Mutating a nanobody against ribosomal silencing factor RsfS

The target is RsfS from Jeotgalibaca ciconiae, a member of a bacterial protein family that keeps the two ribosomal subunits from joining. Its binding site spans a face of beta strands, the neighboring loops and a helical stretch near the C-terminus.

Target sequence: MDKQIGGNNILNSEEILEVVVKAADDKLAEDIMVLDVRGLTSLGDYFVVMNGRNERQMGAIIDGIVEAAHKNKIAIKNQEGKDSGSWTLLDLTDVIVHVFSSSDRSYYNLEKLWSDAPLVDISGMVSE

Starting nanobody: EVQLVESGGGLVQAGGSLRLSCVASGISIDYGILAWYRQPPGNERDWVATIFLGLTAYADSVKGRFTVSRDNAKNTLYLQMNSLEPEDTATYYCWDVYRNIWGQGTLVTVSS

Co-folded model of the target and the binder:
């Protein structure tokens, strides 16, 4: 747990993950998937992948996650692809977020990739 | 400018091996979902393999013979191709899934 009084990122990576997933779900992000990447890379603890139905919804999802991060004093280390309209990466240090605008080719190859992936159960973080 | 450049193609006998490289410039592959596709002469591009971090997936036709890997320090994606068959003859392309960027391709010819 990386708790720091009076600084950034007072939440641990699991708490950050919950903030991200709930914010994305509130904006109706589709196909939210979370990978535990601690055994795969040193780039972070969790990778979160999701889809917006169109460019406008993708923007709303990104804004919702950024707002939630700000409210919870989670540092946003990097944003990439913000102006593309098709893909955005948010680097929240321990949690790396990938938001796509809808694209059939992205999900086609990811489905086979995910079959053996170390997926995190997020059912408790999303609305039914 | 963002570029993907493949290399390592060539002529090889059936049963042989080749290693293809795809060097990225202008972007980092660290977070990337990266794929290899191939286009046999006169045919459409077929998916070969995908890598995301340490996760990999393969087309059934190449599983057990091909290995996709990456070297983040060199910003390079690899495809190790073993036990090559004439049916593997194709132009091989690397693809950055996120950015929808393709390389120009490298030709692999497998002779019987």
């Amino acid at each position: 747990m990386d708790k720091q009084i009076g600084g950034n990122n007072i939440l641990n990576s699991e708490e950050i993950l919950e903030v991200v997933v709930k914010a994305a779900d509130d904006k109706l992000a589709e196909d939210i998937m979370v990978l535990d990447v601690r055994g795969l890379t040193s780039l972070g603890d969790y990778f979160v992948v999701m889809n917006g139905r169109n460019e406008r919804q993708m923007g709303a999802i990104i804004d919702g996650i950024v707002e939630a991060a700000h409210k919870n004093k989670i540092a946003i280390k990097n944003q990439e692809g913000k102006d593309s309209g098709s893909w955005t990466l948010l680097d929240l240090t321990d949690v790396i977020v990938h938001v796509f605008s809808s694209s059939d080719r992205s999900y086609y190859n990811l489905e086979k990739l995910w079959s053996d992936a170390p997926l995190v159960d997020i059912s408790g973080m999303v609305s039914e | 400018e963002v570029q993907l450049v493949e290399s390592g193609g060539g002529l090889v006998q059936a049963g042989g091996s080749l290693r293809l490289s795809c060097v990225a410039s202008g972007i980092s592959i660290d977070y990337g979902i990266l794929a290899w596709y191939r286009q046999p002469p006169g045919n459409e591009r077929d998916w070969v393999a995908t890598i995301f971090l340490g996760l990999t997936a393969y087309a059934d036709s190449v599983k057990g013979r091909f290995t996709v890997s990456r070297d983040n320090a060199k910003n390079t994606l690899y495809l190790q191709m073993n036990s090559l068959e004439p049916e593997d003859t194709a132009t091989y392309y690397c693809w950055d899934v996120y950015r929808n960027i393709w390389g120009q391709g490298t030709l692999v010819t497998v002779s019987s």

Residues are numbered sequentially along each chain, with no antibody numbering scheme. All structures and effects here come from prediction, and none has been confirmed by experiment. Each mutant is made from, and compared with, the best design so far, called the incumbent. Mutations are always in the nanobody.

1. What does D30S+Y98T do, changing CDR1 and CDR3 together? The mutant ranks about level with the starting design, which remains the incumbent. S30 touches target L43 just as the aspartate did. T98 keeps target W87 but gives up the tyrosine's contact with F100 and its hydrogen bond to H98, and binder Y37 loses its hydrogen bond to target N109. These losses may matter little, or the two mutations may offset each other.

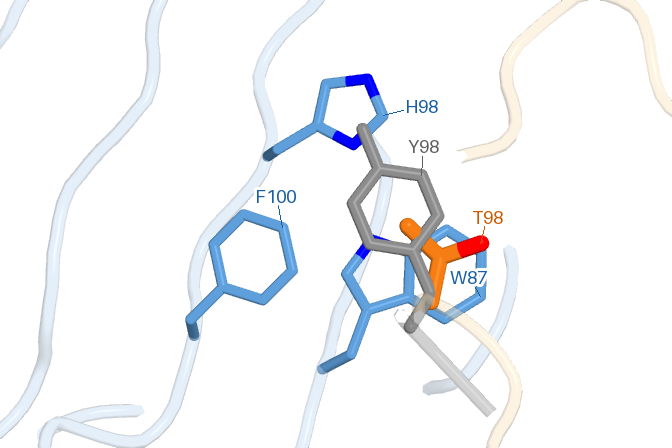
Y98T beside target W87, H98 and F100, with the old side chain gray, the new one orange and target residues blue. Each close-up shows one of several predicted models, with close polar atoms joined by dashes; the discussion ignores those that don't recur across predictions.

2. How does T50R in CDR2 fare? It ranks far worse and is discarded. T50 only grazes target N109 and L113, and with arginine there the complex cannot be placed reliably, so there are no new contacts to interpret. A long, charged side chain may simply lack room against this helical stretch.

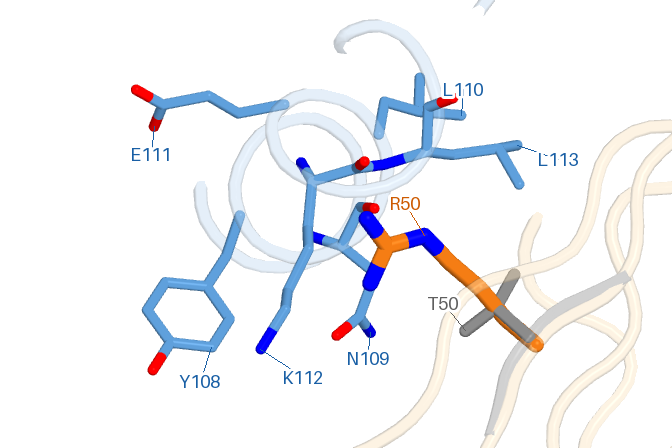
T50R laid onto the earlier design's pose, near target N109, L110, K112 and L113.

3. What comes of L53A+Y98P, in CDR2 and CDR3? The pair is computed to be favorable, and the mutant becomes the incumbent. A53 keeps target F47 while letting go of the leucine's contacts with V37 and T41. P98 rests against target W87 and F100, without the tyrosine's bond to H98. Elsewhere, binder I33 reaches target F100 and binder F52 reaches target V49. Smaller side chains may let the loops settle closer, and proline may stiffen CDR3, but neither mutation can be credited alone.

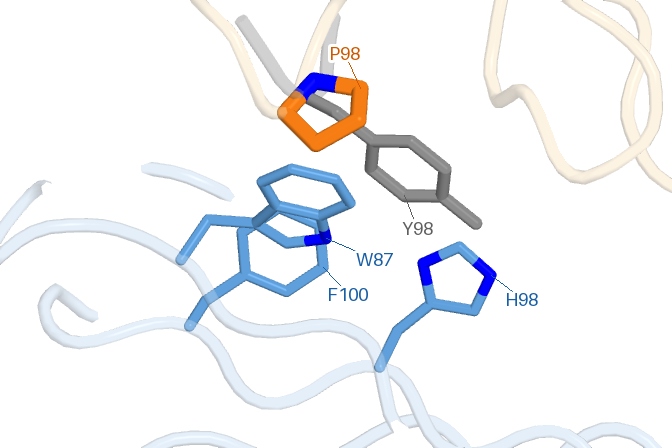
Y98P with target W87, H98 and F100.

4. Where does Y31H+R99I, in CDR1 and CDR3, stand? It ranks worse, so the incumbent stays. H31 still meets target L43, L89 and I96, but lacks the tyrosine's hydrogen bond to D91 and its backbone hydrogen bond to target H98. I99 stays against target W87 and, having no charge, cannot keep the arginine's salt bridge with E80. Either set of losses could account for the drop.

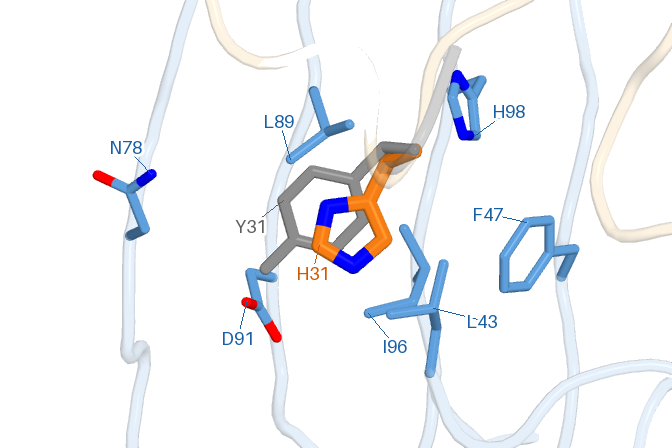
Y31H among target L43, F47, L89, D91, I96 and H98.

5. What is the effect of L55K in CDR2? The mutation is computed to be unfavorable and is not kept. Leucine lies against target L35, L40 and A117, whereas lysine retains only L40. Binder F52 picks up target L35, evidently without making up the difference. The likely cost is poorer coverage of this nonpolar patch.

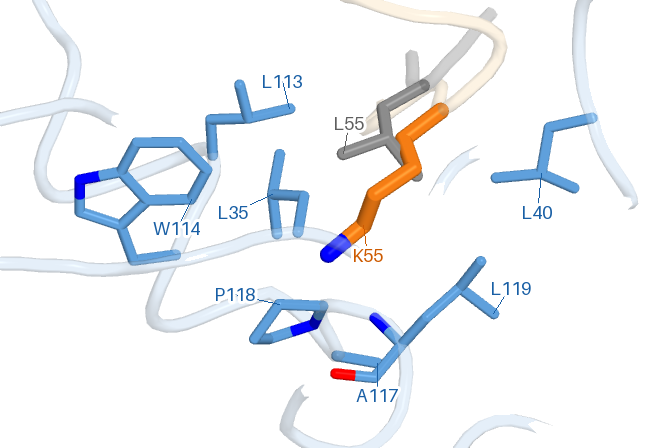
L55K near target L35, L40, A117 and P118.

6. How does Y31R+A53G, in CDR1 and CDR2, compare? This mutant ranks worse than the incumbent and is set aside. R31 forms a salt bridge with target D91 but abandons the tyrosine's contacts with L43, L89 and I96 and the backbone bond to H98. G53, lacking alanine's methyl group, merely brushes target F47. The new charge pair seems a poor trade for the nonpolar contact lost, though the blame cannot be divided between the mutations.

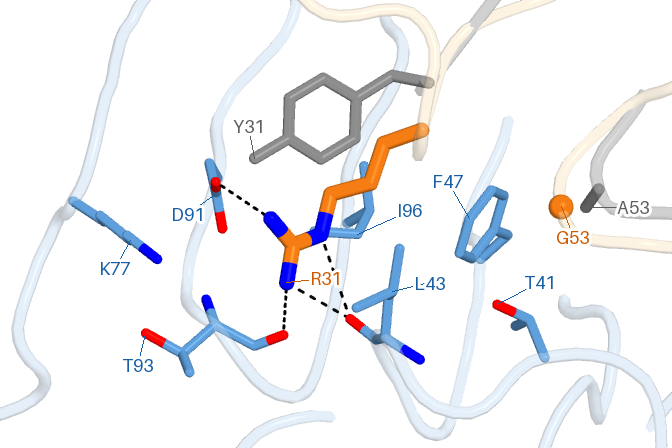
Y31R+A53G with target L43, F47, D91 and I96.

7. What happens with G32S in CDR1? It ranks better and is carried forward. Neither glycine nor serine makes a lasting contact with the target, but other binder residues gain some: Y31 with target F47, F52 with L35 and W95 with S106. Serine allows fewer backbone conformations than glycine, so it may act indirectly, steadying the loop in a shape that fits.

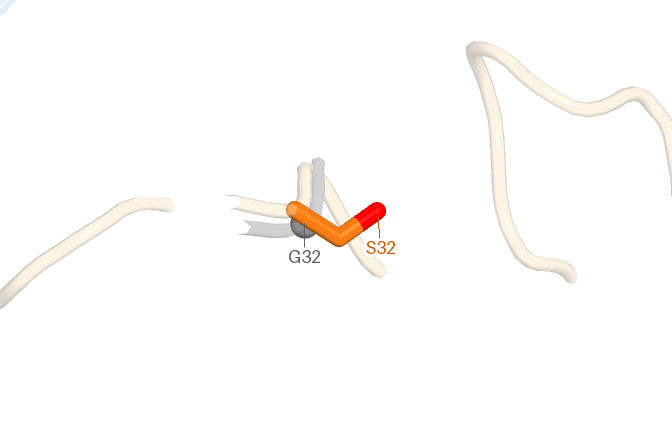
G32S, with no target residue close enough to be drawn.

8. And Y31F, which takes the hydroxyl off this CDR1 ring? The change is computed to be favorable and joins the incumbent. F31 keeps the tyrosine's contacts with target L43, F47, L89, D91 and I96, as well as the backbone bond to H98. Only the hydrogen bond to D91 goes. In such nonpolar surroundings, that bond may not repay the cost of stripping water from the hydroxyl.

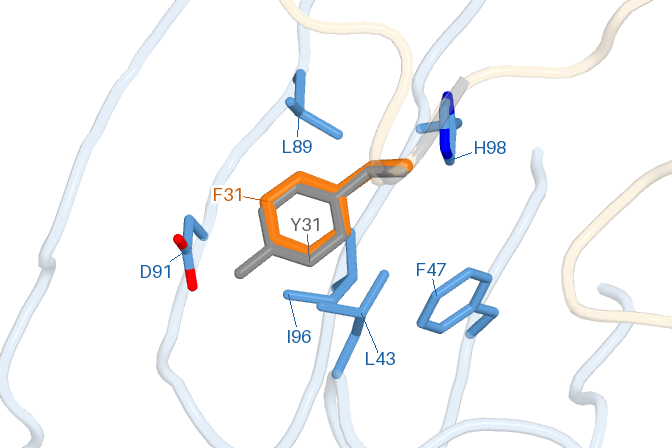
Y31F among target L43, F47, L89, D91, I96 and H98.

9. What does F52W do in CDR2? The mutant ranks worse, and phenylalanine stays. F52 sits in a largely hydrophobic pocket made by target L35, F47, V49, H98, L113 and W114. Tryptophan keeps these contacts except for L113, which suggests that the larger ring sits less well in a space that phenylalanine already fills.

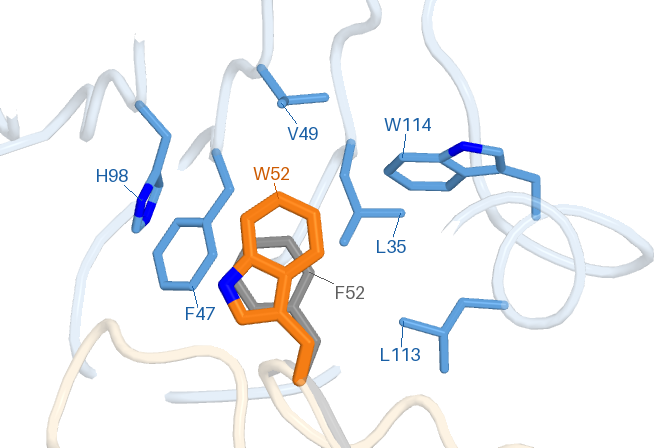
F52W with target L35, F47, V49, H98, L113 and W114.

10. How does Y58V, at the end of CDR2, turn out? Its ranking is essentially unchanged, and the incumbent stands. Tyrosine and valine both only skim target K112. A side chain so peripheral to the interface probably has little to gain or lose.

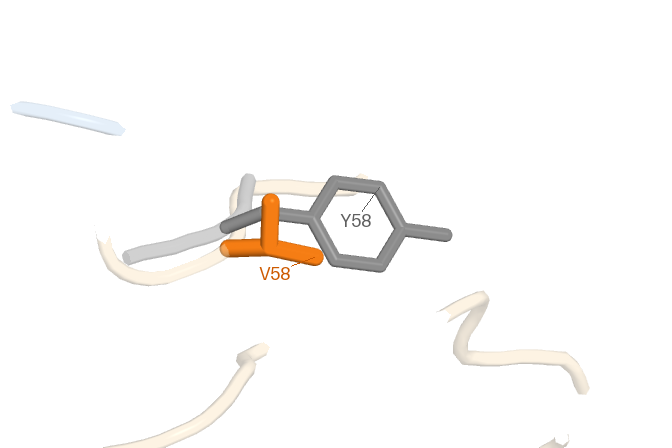
Y58V, with no target residue near enough to be shown.

11. What follows from P98R in CDR3? It is computed to be strongly unfavorable and is dropped. Arginine gains a salt bridge with target E80 and touches W87 and L89, but loses the proline's contact with F100. Binder L55 gains target W114, while binder F31 loses its backbone bond to target H98. The long, charged side chain may disturb the seating of CDR1, and its salt bridge may add little because binder R99 already pairs with E80 in the incumbent.

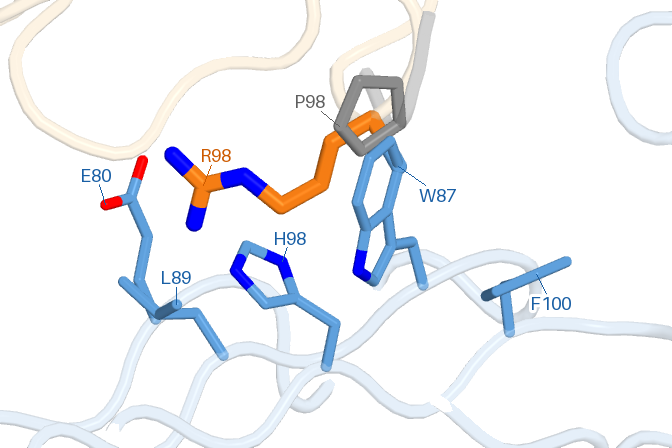
P98R near target E80, W87, L89 and F100.

12. Where does V97Y, also in CDR3, land? It ranks about the same as the incumbent, so valine is retained. V97 touches only target S106. Tyrosine reaches target F100, R105 and L110, with a backbone hydrogen bond to R105 and a hydrogen bond to the backbone of S106. The contacts do not explain why this richer set brings no gain.

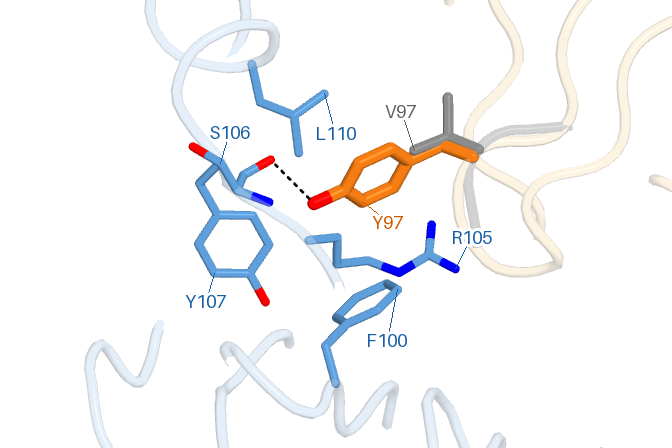
V97Y with target F100, R105, S106 and L110.

13. What is the result of A53F in CDR2? The mutant ranks far worse and goes no further. Alanine touches target F47, and phenylalanine adds V37, T41 and L43. Other binder residues lose ground, however: F31 parts from target L89, F52 from V49 and L55 from L35. Bulk here probably props the nanobody away from the strands, which fits the earlier gain when leucine gave way to alanine alongside Y98P.

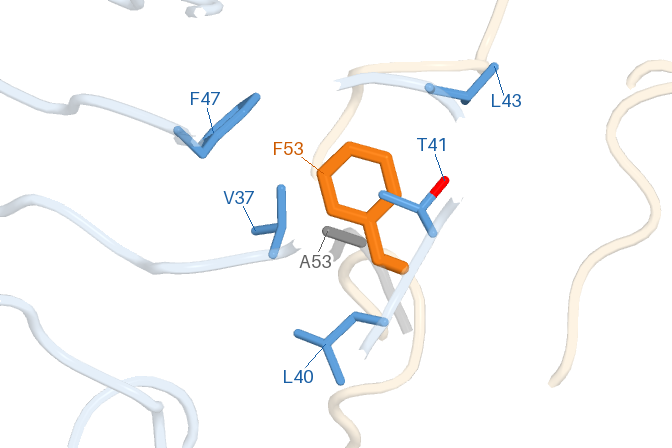
A53F beside target V37, T41, L43 and F47.

14. How does F52G, removing a CDR2 side chain altogether, fare? It is computed to be unfavorable, and the incumbent is kept. Glycine vacates the pocket between target L35, F47, V49, H98 and W114, leaving only a faint touch on L113. Binder F31 also loses target F47, binder W47 loses N109, and binder L55 loses L35. Taken with F52W, this suggests that the pocket needs filling, and by a side chain of about phenylalanine's size.

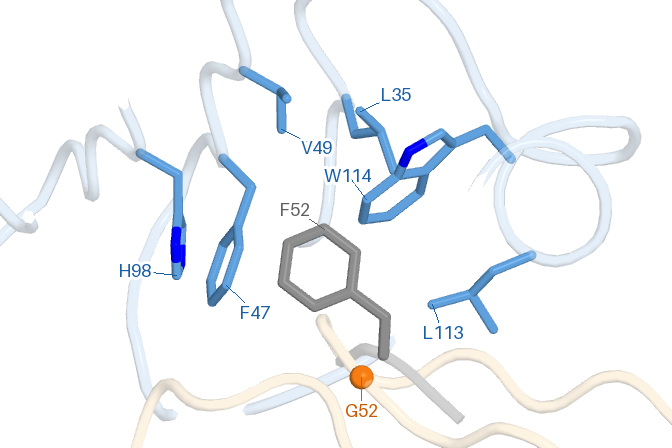
F52G with target L35, F47, V49, H98, L113 and W114.

15. What about L55Y in CDR2? The effect is computed to be roughly neutral, so leucine stays. Tyrosine preserves the contacts that leucine now makes with target L35, L40, A117 and P118, and adds a hydrogen bond to the backbone of D36. Meanwhile binder V97 slips off target S106. The patch appears to accept a ring without rewarding it.

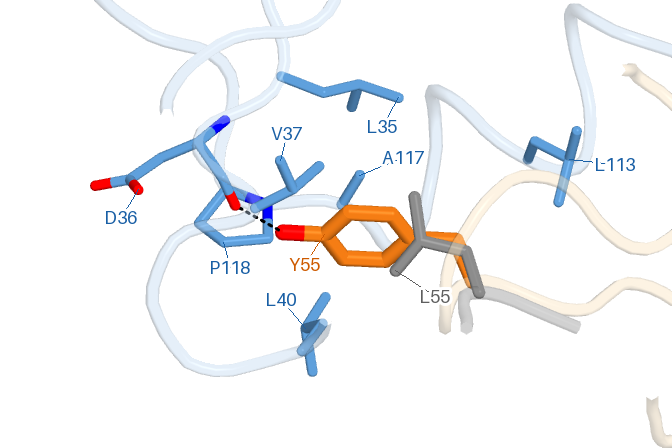
L55Y near target L35, D36, L40, A117 and P118.

16. What does F31Y+F52G do across CDR1 and CDR2? The pair ranks far worse and is not adopted. Y31 holds only target L43 and I96, losing the phenylalanine's contacts with F47, L89 and D91 and the backbone bond to H98. G52 again leaves its pocket empty. The drop exceeds that for F52G alone, in line with the preference for phenylalanine at binder position 31, and the two rings may help seat each other around target F47.

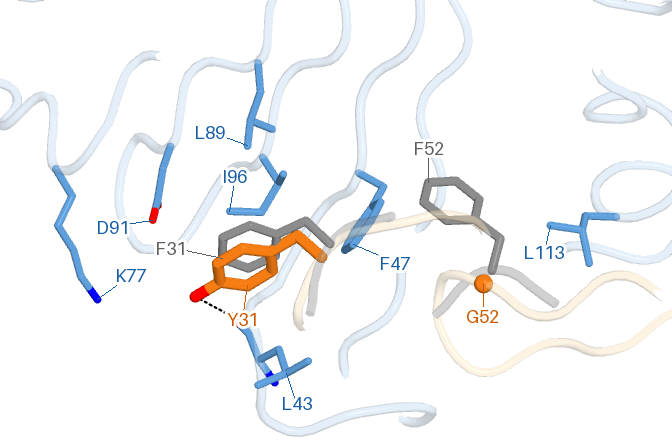
F31Y+F52G with target L43, F47, L89, D91, I96 and L113.

17. How does I33L, a swap between isomers in CDR1, rank? Far worse, and isoleucine remains. Both side chains touch target L110, so the local contact does not explain the result. Although binder L55 gains target W114, binder F31 loses its contact with D91 and its backbone bond to H98, and binder Y37 loses its hydrogen bond to N109. Isoleucine's branch next to the backbone may help hold CDR1 in position.

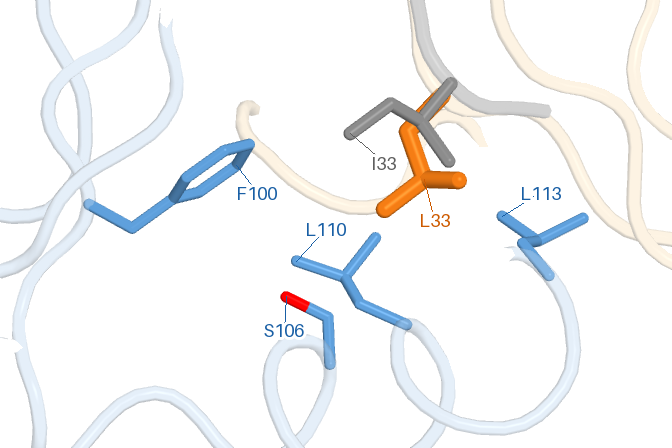
I33L near target F100, S106, L110 and L113.

18. What difference does L55E make in CDR2? Hardly any: the mutant ranks alongside the incumbent, which is retained. Glutamate keeps the leucine's contacts with target L35, L40, A117 and P118 and adds L113, presumably using its methylene groups while the charge stays near water. Since tyrosine also keeps this patch covered and lysine does not, coverage seems to matter more than strict hydrophobicity.

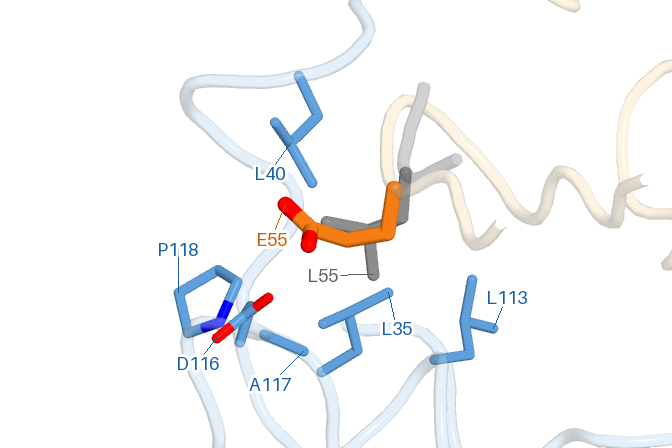
L55E with target L35, L40, L113, A117 and P118.

19. What comes of L55D+R99N, in CDR2 and CDR3? The combination is computed to be highly unfavorable and is discarded. In the incumbent, L55 covers target L35, L40, A117 and P118, while R99 pairs with E80 and leans on W87. The mutant yields no trustworthy arrangement of the complex, so its contacts are unknown. Aspartate may be too short to cover the patch as glutamate does, and asparagine cannot form a salt bridge, but their shares cannot be separated.

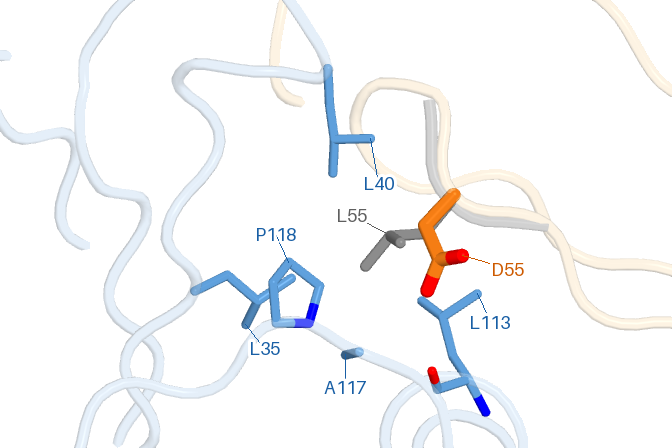
L55D laid onto the earlier design's pose, near target L35, L40, A117 and P118.

The best design overall is the incumbent from mutant 8, carrying Y31F+G32S+L53A+Y98P. It ranks far better than the start, and its interface is predicted with confidence.

Final nanobody: EVQLVESGGGLVQAGGSLRLSCVASGISIDFSILAWYRQPPGNERDWVATIFAGLTAYADSVKGRFTVSRDNAKNTLYLQMNSLEPEDTATYYCWDVPRNIWGQGTLVTVSS

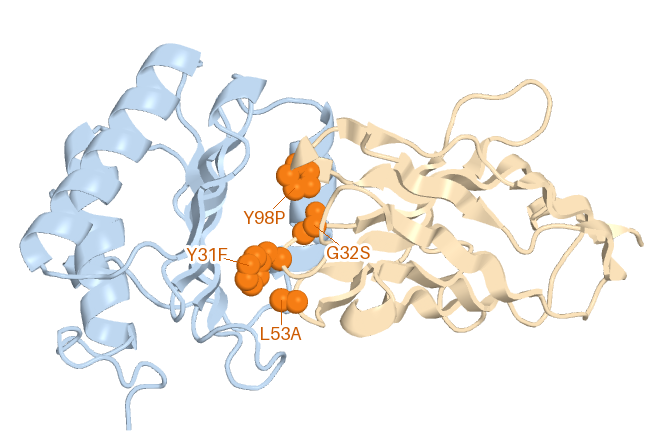
The whole final complex, with the target pale blue, the nanobody pale orange and the side chains that differ from the start as orange spheres.

For this target, the predictions favor an interface carried by phenylalanines at binder positions 31 and 52. F31 covers target L43, F47, L89 and I96, with a backbone bond to H98, while F52 fills the pocket lined by target L35, F47, V49, L113 and W114. Around them, the favored binder residues are serine at 32, isoleucine at 33, a small alanine at 53 and a compact proline at 98 against target W87 and F100, the last two having been gained only as a pair. Position 55 needs to cover target L35, L40 and A117, which leucine, tyrosine and glutamate all do.

The best design also retains binder Y37 hydrogen-bonded to target N109, and salt bridges from binder D60 to target K112 and from binder R99 to target E80. Both mutants that replace R99 rank worse, though each carries another mutation. Binder positions 58 and 97 accept the substitutions tried.

The predictions argue against arginine at binder positions 50 and 98, phenylalanine at 53, lysine at 55, leucine at 33, and either enlarging or removing the ring at 52. Added contacts and salt bridges do not by themselves improve the ranking, least of all when they come at the expense of the fit of F31 and F52.